Student: The target is a heavy metal transport/detoxification protein from Bacillota: MLKKLSIEGMTCNHCVKRVENGLSELPGVKSVKVNLGSKSALVETEGEFDIQLLFNAVDEAGYDLTNVEVL

The starting antibody Fv, with its heavy chain (HC) and light chain (LC) each numbered sequentially, is: VH: QVQLQQSGPRLVRPSQTLSLTCAISGDSISSLNFIWSWIRQSPSRGLEWLGRTLYFNDWKDDYAVSVKSRITVNPDTSRNQFTLQLNSVTPEDTALYYCARTDIGGTDGPRTFDYWGQGTLVTVSS VL: QSALTQPASVSGSPGQSITISCTGTSSDIGSYDYVSWYQQHPDKAPKVLLYEVSKRPSGVSSRFSGSKSGNTASLTISGLQAEDQADYHCSSFSSEENYVFGGGTKLTVL

Structure prediction before any mutation:
């Protein structure tokens, strides 16, 4: 299942890495790619996945997850 | 400017494999921003999405249930193109075939088709 | 079979408003705002008119508007013009079937 995450507050490549690492550590996440220019991330998940985990991980990285869209 | 150029045979015999090619100019087929689809159109069924491929860490494919057992969509990064293979065709596979792009971050939303090939009318007949 | 149901045809006179319906289920139209509309003139590929139910891409006239209620989405064309004579397709997206289309509606401008 592919999801697009809209993220506010990322301003540099260090921000990108923190978000990528936080999301990649979640159980059920296969792949993560953050795009600083579009303020977004693509995330591939396996099986039934609790999207609250995405909100929590982005918040713990220090940024604001404002939307999650299934692709 | 993005362009999708289709090629392939226009007549295919029943039980054979229909093969079409969509060559892309103006974009890289492996860009994270794009999804590449095949869609067909017939008078009896209208528009019908057949399948897609996209690059996200590796190539991901999704196929319509109605054709899933017979379809393959193959990317070719060296030629910047993707192909449709539809096996074991019958006259019901006669249709106008399009390749199309989705721009995940585009202004038309992540679930629309913003660029289309010119279309290829494929007839499946003896 | 089409996943979404549209009337086969609709007609109107110049200056009138017409509405084209697109009916699905809770799993494609009812629960999500993923409805798109395409206009297709003869011998041309479809072109996006609306996405996410009611949003217009840049360059699309405000005469085209969209709404949904329950499992039915609607495209409304106001101030009907001769060039609006075309085929109109609705589509939606579901996690189970990906992109789904209606059967299409032929609009005739009298």
């Amino acid at each position: 299942m592919l999801k697009k995450l809209s993220i506010e507050g990322m301003t540099c490549n260090h921000c990108v890495k923190r978000v990528e690492n936080g999301l990649s550590e979640l159980p059920g996440v296969k792949s993560v790619k953050v795009n600083l220019g579009s303020k977004s991330a693509l995330v591939e998940t396996e099986g039934e996945f609790d999207i609250q985990l995405l909100f929590n991980a982005v918040d713990e990285a220090g940024y604001d997850l404002t939307n999650v869209e299934v692709l | 400017q993005v362009q999708l150029q289709q090629s392939g045979p226009r007549l295919v015999r029943p039980s054979q494999t229909l093969s079409l090619t969509c060559a892309i100019s103006g974009d890289s087929i492996s860009s994270l921003n794009f999804i590449w689809s095949w869609i067909r159109q017939s008078p009896s069924r209208g528009l019908e999405w057949l399948g897609r491929t996209l690059y996200f860490n590796d190539w991901k494919d999704d196929y319509a249930v109605s054709v899933k057992s017979r379809i393959t969509v193959n990317p070719d990064t060296s030629r910047n193109q993707f192909t449709l293979q539809l096996n074991s065709v019958t006259p019901e596979d006669t249709a106008l075939y399009y390749c199309a792009r989705t721009d995940i971050g585009g202004t038309d939303g992540p679930r629309t088709f913003d660029y289309w090939g010119q279309g290829t009318l494929v007839t499946v007949s003896s | 079979q089409s996943a979404l149901t549209q009337p086969a045809s609709v007609s109107g006179s110049p200056g009138q408003s017409i509405t084209i319906s697109c009916t699905g289920t809770s799993s494609d139209i009812g629960s999500y705002d993923y409805v798109s509309w395409y206009q297709q003139h003869p011998d041309k590929a479809p072109k996006v008119l609306l996405y996410e139910v009611s949003k217009r891409p840049s360059g699309v006239s405000s005469r085209f508007s969209g709404s949904k209620s329950g499992n039915t989405a609607s495209l409304t064309i106001s101030g009907l013009q001769a060039e609006d004579q075309a085929d109109y397709h609705c589509s939606s997206f579901s996690s189970e079937e990906n992109y789904v289309f209606g059967g299409g509606t032929k609009l005739t401008v009298l």

Tutor: All the structures and effects here are model predictions, untested by experiment.

Student: Does the antibody bind the target better with LC Y34F?

Tutor: No, it is predicted to bind worse than the starting design, our template. In CDR-L1, LC Y34 only grazes target V70. The edit removes just a hydroxyl, suggesting that this group matters, but the mutant has no reliable pose to show why.

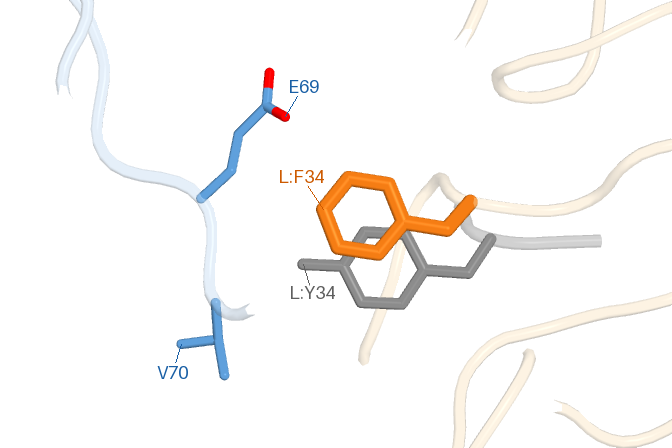
LC Y34F beside target E69 and V70, with the old side chain gray, the new one orange and target residues blue. Dashes in these pictures mark polar contacts in a single prediction; the text counts only contacts that most of the models share.

Student: Does HC R52L weaken or strengthen the grip?

Tutor: It greatly weakens the predicted grip. HC R52, in CDR-H2, makes only marginal contact with target L71, and the leucine mutant cannot be placed confidently. So slight a contact does not explain so large a loss.

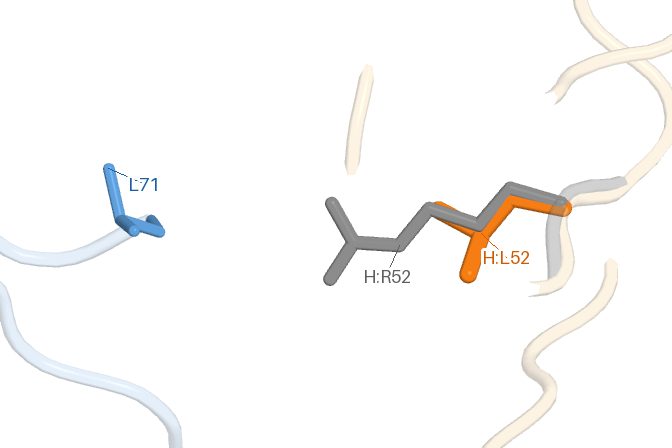
HC R52L overlaid on the template's pose, near target L71.

Student: Would HC R52K with LC S95T improve, impair or maintain binding?

Tutor: It likely maintains predicted binding, so the template stays. Lysine brushes target L71 as arginine does, the CDR-L3 threonine gains packing against target V70, and HC L54 reaches target L2. Keeping the positive charge at HC 52 may be what makes this tolerable.

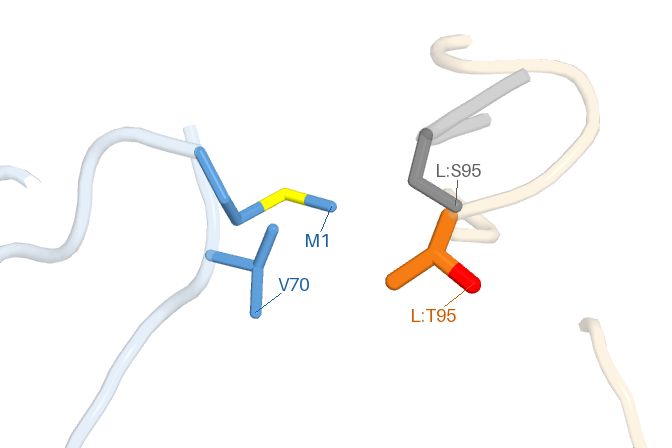
LC S95T with target M1 and V70.

Student: Is HC I104F deleterious to binding?

Tutor: Yes, it is predicted to be. HC I104, in CDR-H3, lies against target L42 and L71 and makes a backbone hydrogen bond to target K4. The mutant has no dependable pose. Phenylalanine is also hydrophobic, so its bulk or shape may be the problem.

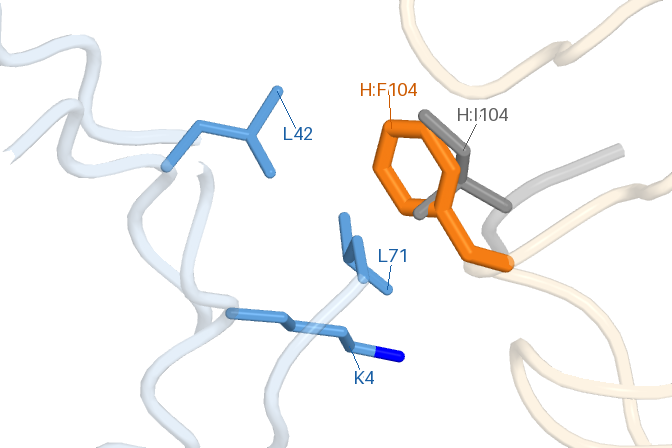
HC I104F with target K4, L42 and L71.

Student: Is the HC R52L/F56N mutant predicted to bind more strongly?

Tutor: No, it appears to bind far more weakly, with no clear placement. HC F56, in CDR-H2, covers target L2, S31, V32, K33, L42 and E44. Asparagine could lose that packing, but HC R52L is already very costly alone, so the second edit's share is unknown.

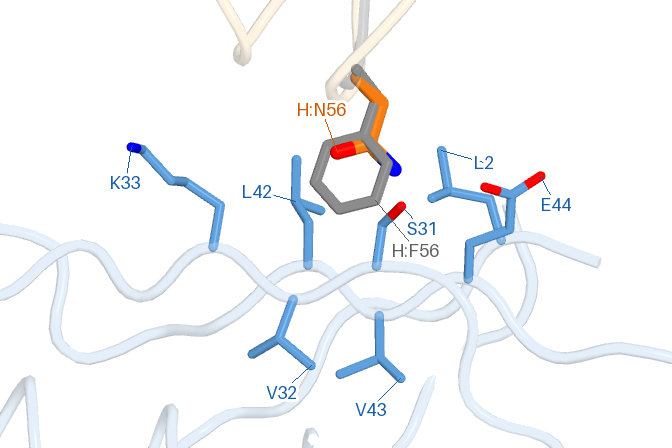
HC F56N overlaid on the template's pose, with target L2, S31, V32, K33, L42, V43 and E44.

Student: Does the antibody bind better with HC R111W?

Tutor: No, predicted binding is worse, and the pose is uncertain. HC R111, in CDR-H3, forms a salt bridge with target E69 and a hydrogen bond to the backbone of target V70. Tryptophan lacks the charge and flexible reach that probably suit this spot.

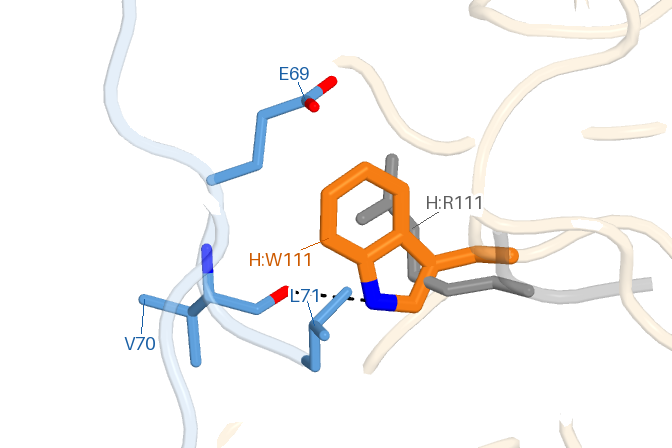
HC R111W with target E69, V70 and L71.

Student: Does HC G105K with LC F93E weaken or strengthen the grip?

Tutor: It weakens the modelled grip. HC G105, in CDR-H3, skims target K4, while LC F93, in CDR-L3, rests on target V70. Lysine might repel target K4, and glutamate would suit a valine neighbor poorly, but without a trustworthy pose or separate edits, neither can take the blame.

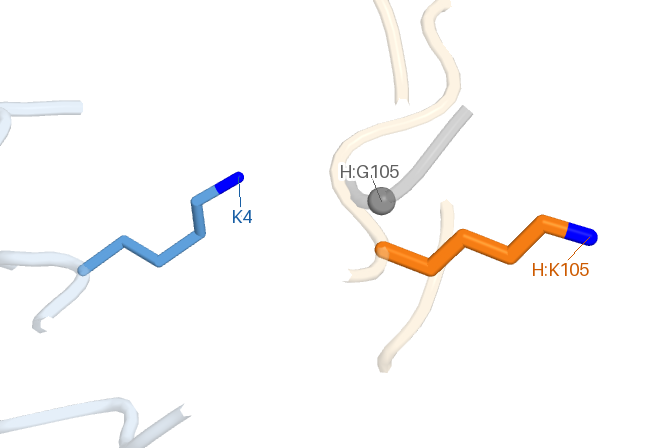
HC G105K beside target K4.

Student: Would HC R52F improve, impair or maintain binding?

Tutor: It is expected to impair binding severely. Arginine's faint contact with target L71 again explains little, and the mutant's placement is unresolved. With leucine and phenylalanine both costly and lysine apparently tolerated, a long, positive side chain seems preferred.

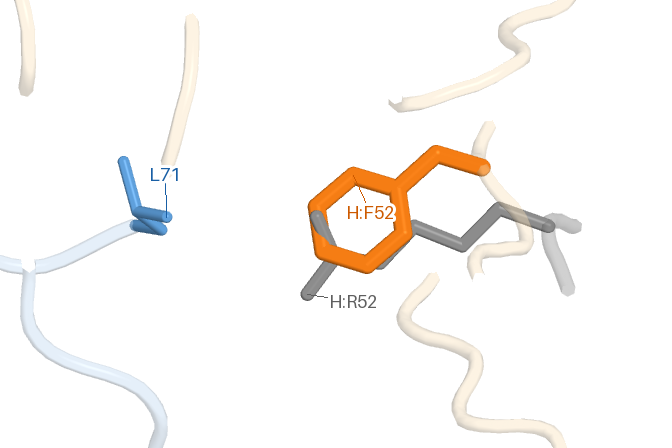
HC R52F beside target L71.

Student: Is HC I104W/R111D deleterious?

Tutor: Yes, strongly so in the prediction, which yields no convincing pose. Tryptophan may crowd target L42 and L71 where isoleucine fits, and aspartate replaces the salt bridge partner of target E69 with a like charge. Either or both could be responsible.

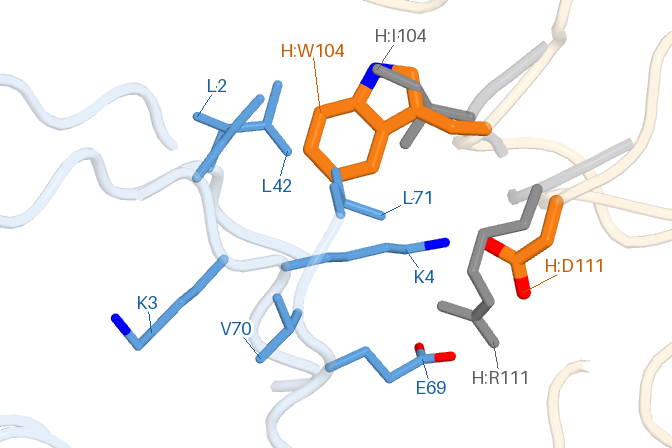
HC I104W/R111D overlaid on the template's pose, with target residues including K4, L42, E69 and L71.

Student: Is the HC I104Q mutant predicted to bind more strongly?

Tutor: No, it appears to bind more weakly, and its contacts cannot be assigned. Polar glutamine is presumably a poor partner for target L42 and L71. Taken with phenylalanine, this suggests a site for a compact hydrophobic residue.

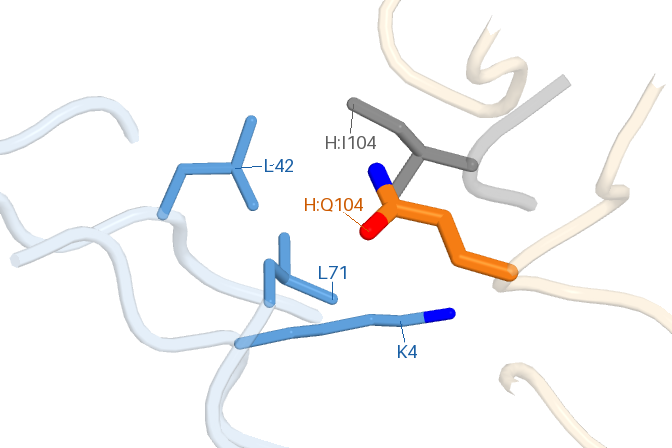
HC I104Q with target K4, L42 and L71.

Student: Does the antibody bind better with HC P110V?

Tutor: Yes, it is predicted to bind far better, and this mutant becomes the template. Proline at this CDR-H3 position contacts only target L71, whereas valine also reaches target K4 and E69. HC G106 gains a backbone hydrogen bond to target K4, and HC L54 packs against target L2. Removing proline's backbone constraint may let the loop settle more closely.

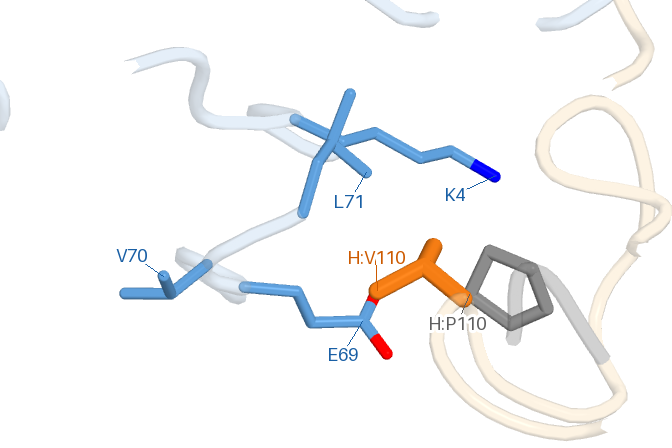
HC P110V with target K4, E69, V70 and L71.

Student: Does HC R111D weaken or strengthen this template's grip?

Tutor: It sharply weakens the predicted grip, leaving no reliable pose. HC R111 now hydrogen bonds to the backbone of target V70 and L71. Aspartate's short side chain cannot donate such bonds and may be repelled by target E69.

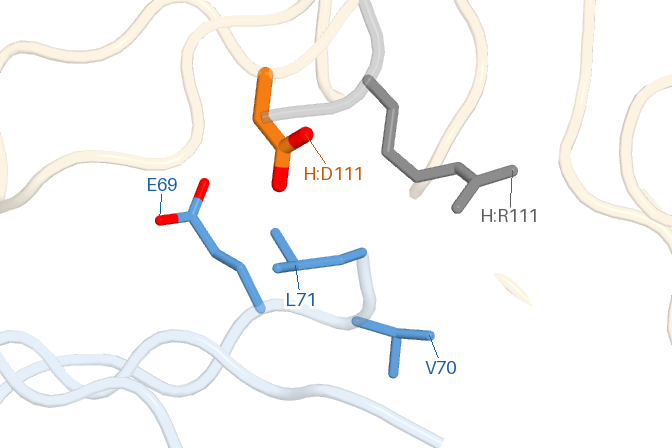
HC R111D overlaid on the template's pose, with target E69, V70 and L71.

Student: Would HC F56V improve, impair or maintain binding?

Tutor: It is expected to improve binding, and the edit joins the template. Phenylalanine here contacts target L2, S31, K33 and L42, of which valine keeps only L42. However, HC L32 now packs against target N35, HC N33 hydrogen bonds to it, and HC N57 bonds to the backbone of target V32. Meanwhile HC V110 loses target K4, and LC Y34 loses its packing on target E69 and its bond to target V70. Removing the ring may let neighboring residues seat better, outweighing those losses.

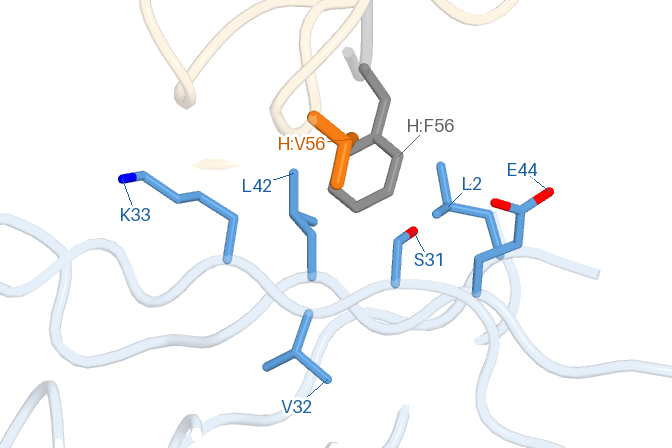
HC F56V with target L2, S31, V32, K33, L42 and E44.

Student: Is HC G105H/G106E deleterious?

Tutor: Yes, the predicted loss is large. Histidine packs against target S38, which glycine only brushes, but glutamate finds no stable contact in place of HC G106's backbone bond to target K4. HC N33 also loses its bond to target N35. This stretch of CDR-H3 may need glycine's smallness or flexibility, though the two edits cannot be separated.

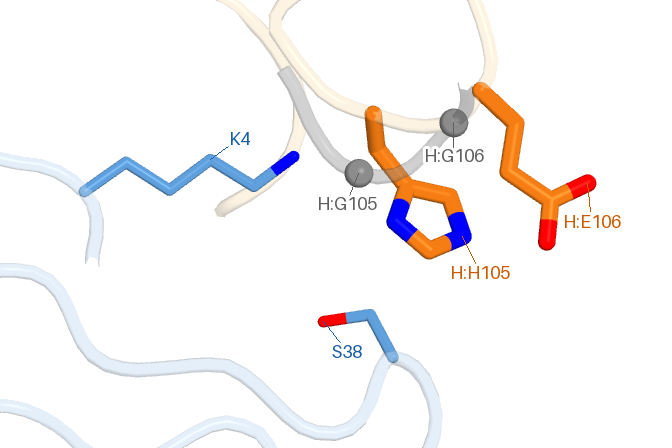
HC G105H/G106E with target K4 and S38.

Student: Is the HC N33D mutant predicted to bind more strongly?

Tutor: No, it appears comparable, so the template keeps asparagine. Both residues hydrogen bond from CDR-H1 to target N35, suggesting that the added charge matters little while that bond survives.

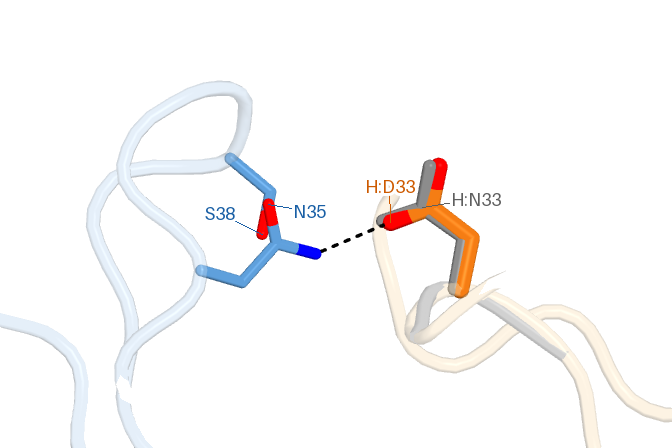
HC N33D with target N35 and S38.

Student: Does the antibody bind better with HC V56L and LC E52Y?

Tutor: Yes, predicted binding is better, and both edits enter the template. Leucine keeps target L42 and adds target S31 and K33. In CDR-L2, tyrosine replaces a negative charge near target E69 with packing and a hydrogen bond to it. Both changes look helpful, but neither is isolated.

Elsewhere, HC K60 gains a hydrogen bond to target S31, LC Y34 regains its bond to target V70, and HC R111 shifts its bond from the backbone of target V70 to that of L71. Packing is lost between HC N57 and target K33, and between LC F93 and target L71.

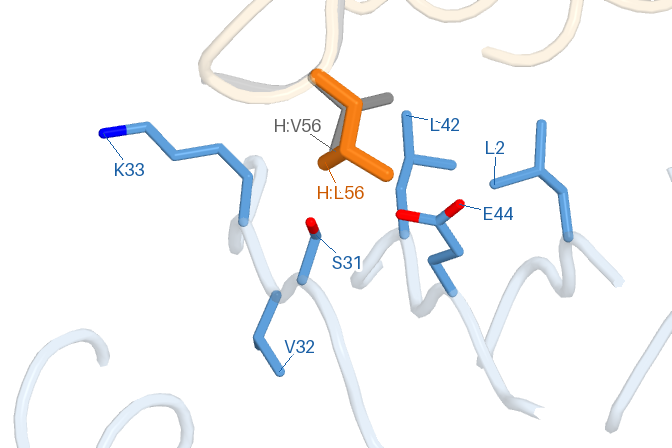
HC V56L with target L2, S31, V32, K33, L42 and E44.

Student: Does HC R52V/K60N weaken or strengthen the grip?

Tutor: It greatly weakens the computed grip, and no dependable pose emerges. In this template, HC R52 hydrogen bonds to the backbone of target L71. HC K60, also in CDR-H2, bonds to target S31 and forms a salt bridge with target E44. Shorter, uncharged residues probably forfeit these interactions, though the edit at HC 52 might explain the loss alone.

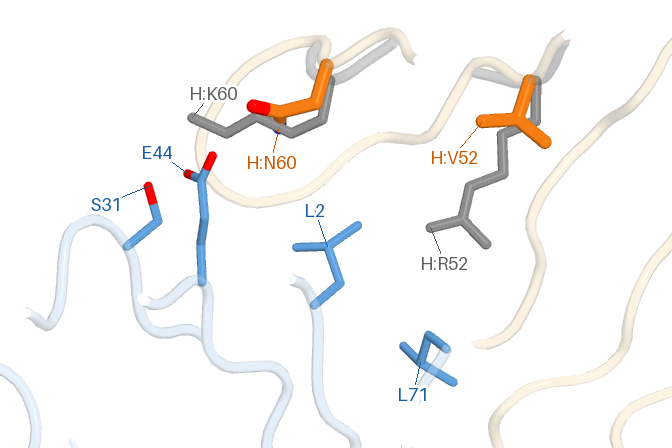
HC R52V/K60N overlaid on the template's pose, with target L2, S31, E44 and L71.

Student: Would HC L56T/R111Y improve, impair or maintain binding?

Tutor: It is predicted to impair binding. Threonine keeps target L42 but loses target S31 and K33. Tyrosine trades arginine's bond to target L71 for packing on target V70 and a bond to its backbone. HC K60 and LC Y34 lose their hydrogen bonds to target S31 and V70, respectively. New packing elsewhere, including LC S95 on target M1, apparently cannot compensate, and each edit's share is unclear.

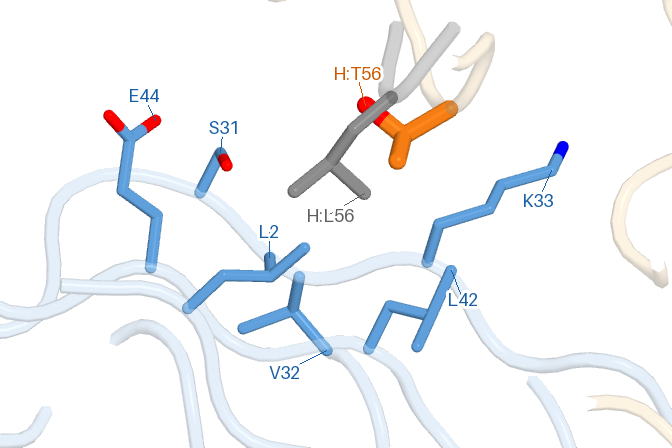
HC L56T with target L2, S31, V32, K33, L42 and E44.

Student: Which design ranks best overall?

Tutor: The template carrying HC F56L/P110V and LC E52Y, which is predicted to bind far better than the start: VH: QVQLQQSGPRLVRPSQTLSLTCAISGDSISSLNFIWSWIRQSPSRGLEWLGRTLYLNDWKDDYAVSVKSRITVNPDTSRNQFTLQLNSVTPEDTALYYCARTDIGGTDGVRTFDYWGQGTLVTVSS VL: QSALTQPASVSGSPGQSITISCTGTSSDIGSYDYVSWYQQHPDKAPKVLLYYVSKRPSGVSSRFSGSKSGNTASLTISGLQAEDQADYHCSSFSSEENYVFGGGTKLTVL

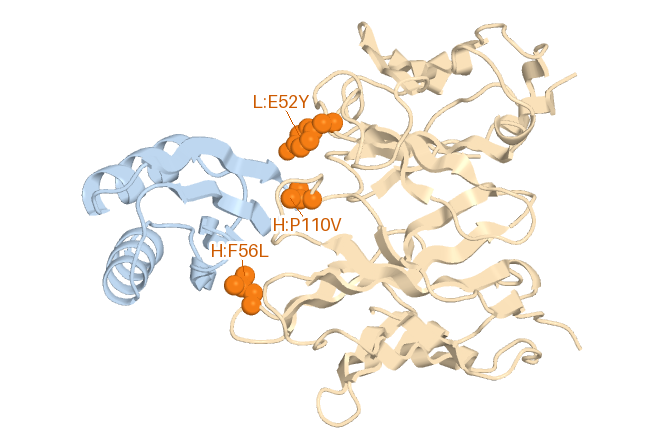
The whole complex, with the target pale blue, the binder pale orange, and HC F56L/P110V and LC E52Y as orange spheres.

Student: What does this target want from a binder?

Tutor: The predictions favor moderately sized aliphatic residues against its strands and terminal leucine: HC L56 on target S31, K33 and L42, HC I104 on target L42 and L71, and HC V110 on target E69 and L71. Aromatics suit the light chain, with LC Y52 at target E69, and LC Y34 and F93 at target V70.

They also favor long, positive residues at HC 52 and 111 for the backbone around target L71, and possibly at HC 60 for target E44. Asparagine or aspartate at HC 33 serves target N35, and glycines at HC 105 and 106 seem safest near target K4.

They argue against hydrophobic replacements at HC 52, aromatic or polar residues at HC 104, proline at HC 110, and acidic or aromatic residues at HC 111. At HC 56, a broad ring that touches more of the target can still rank below a smaller side chain.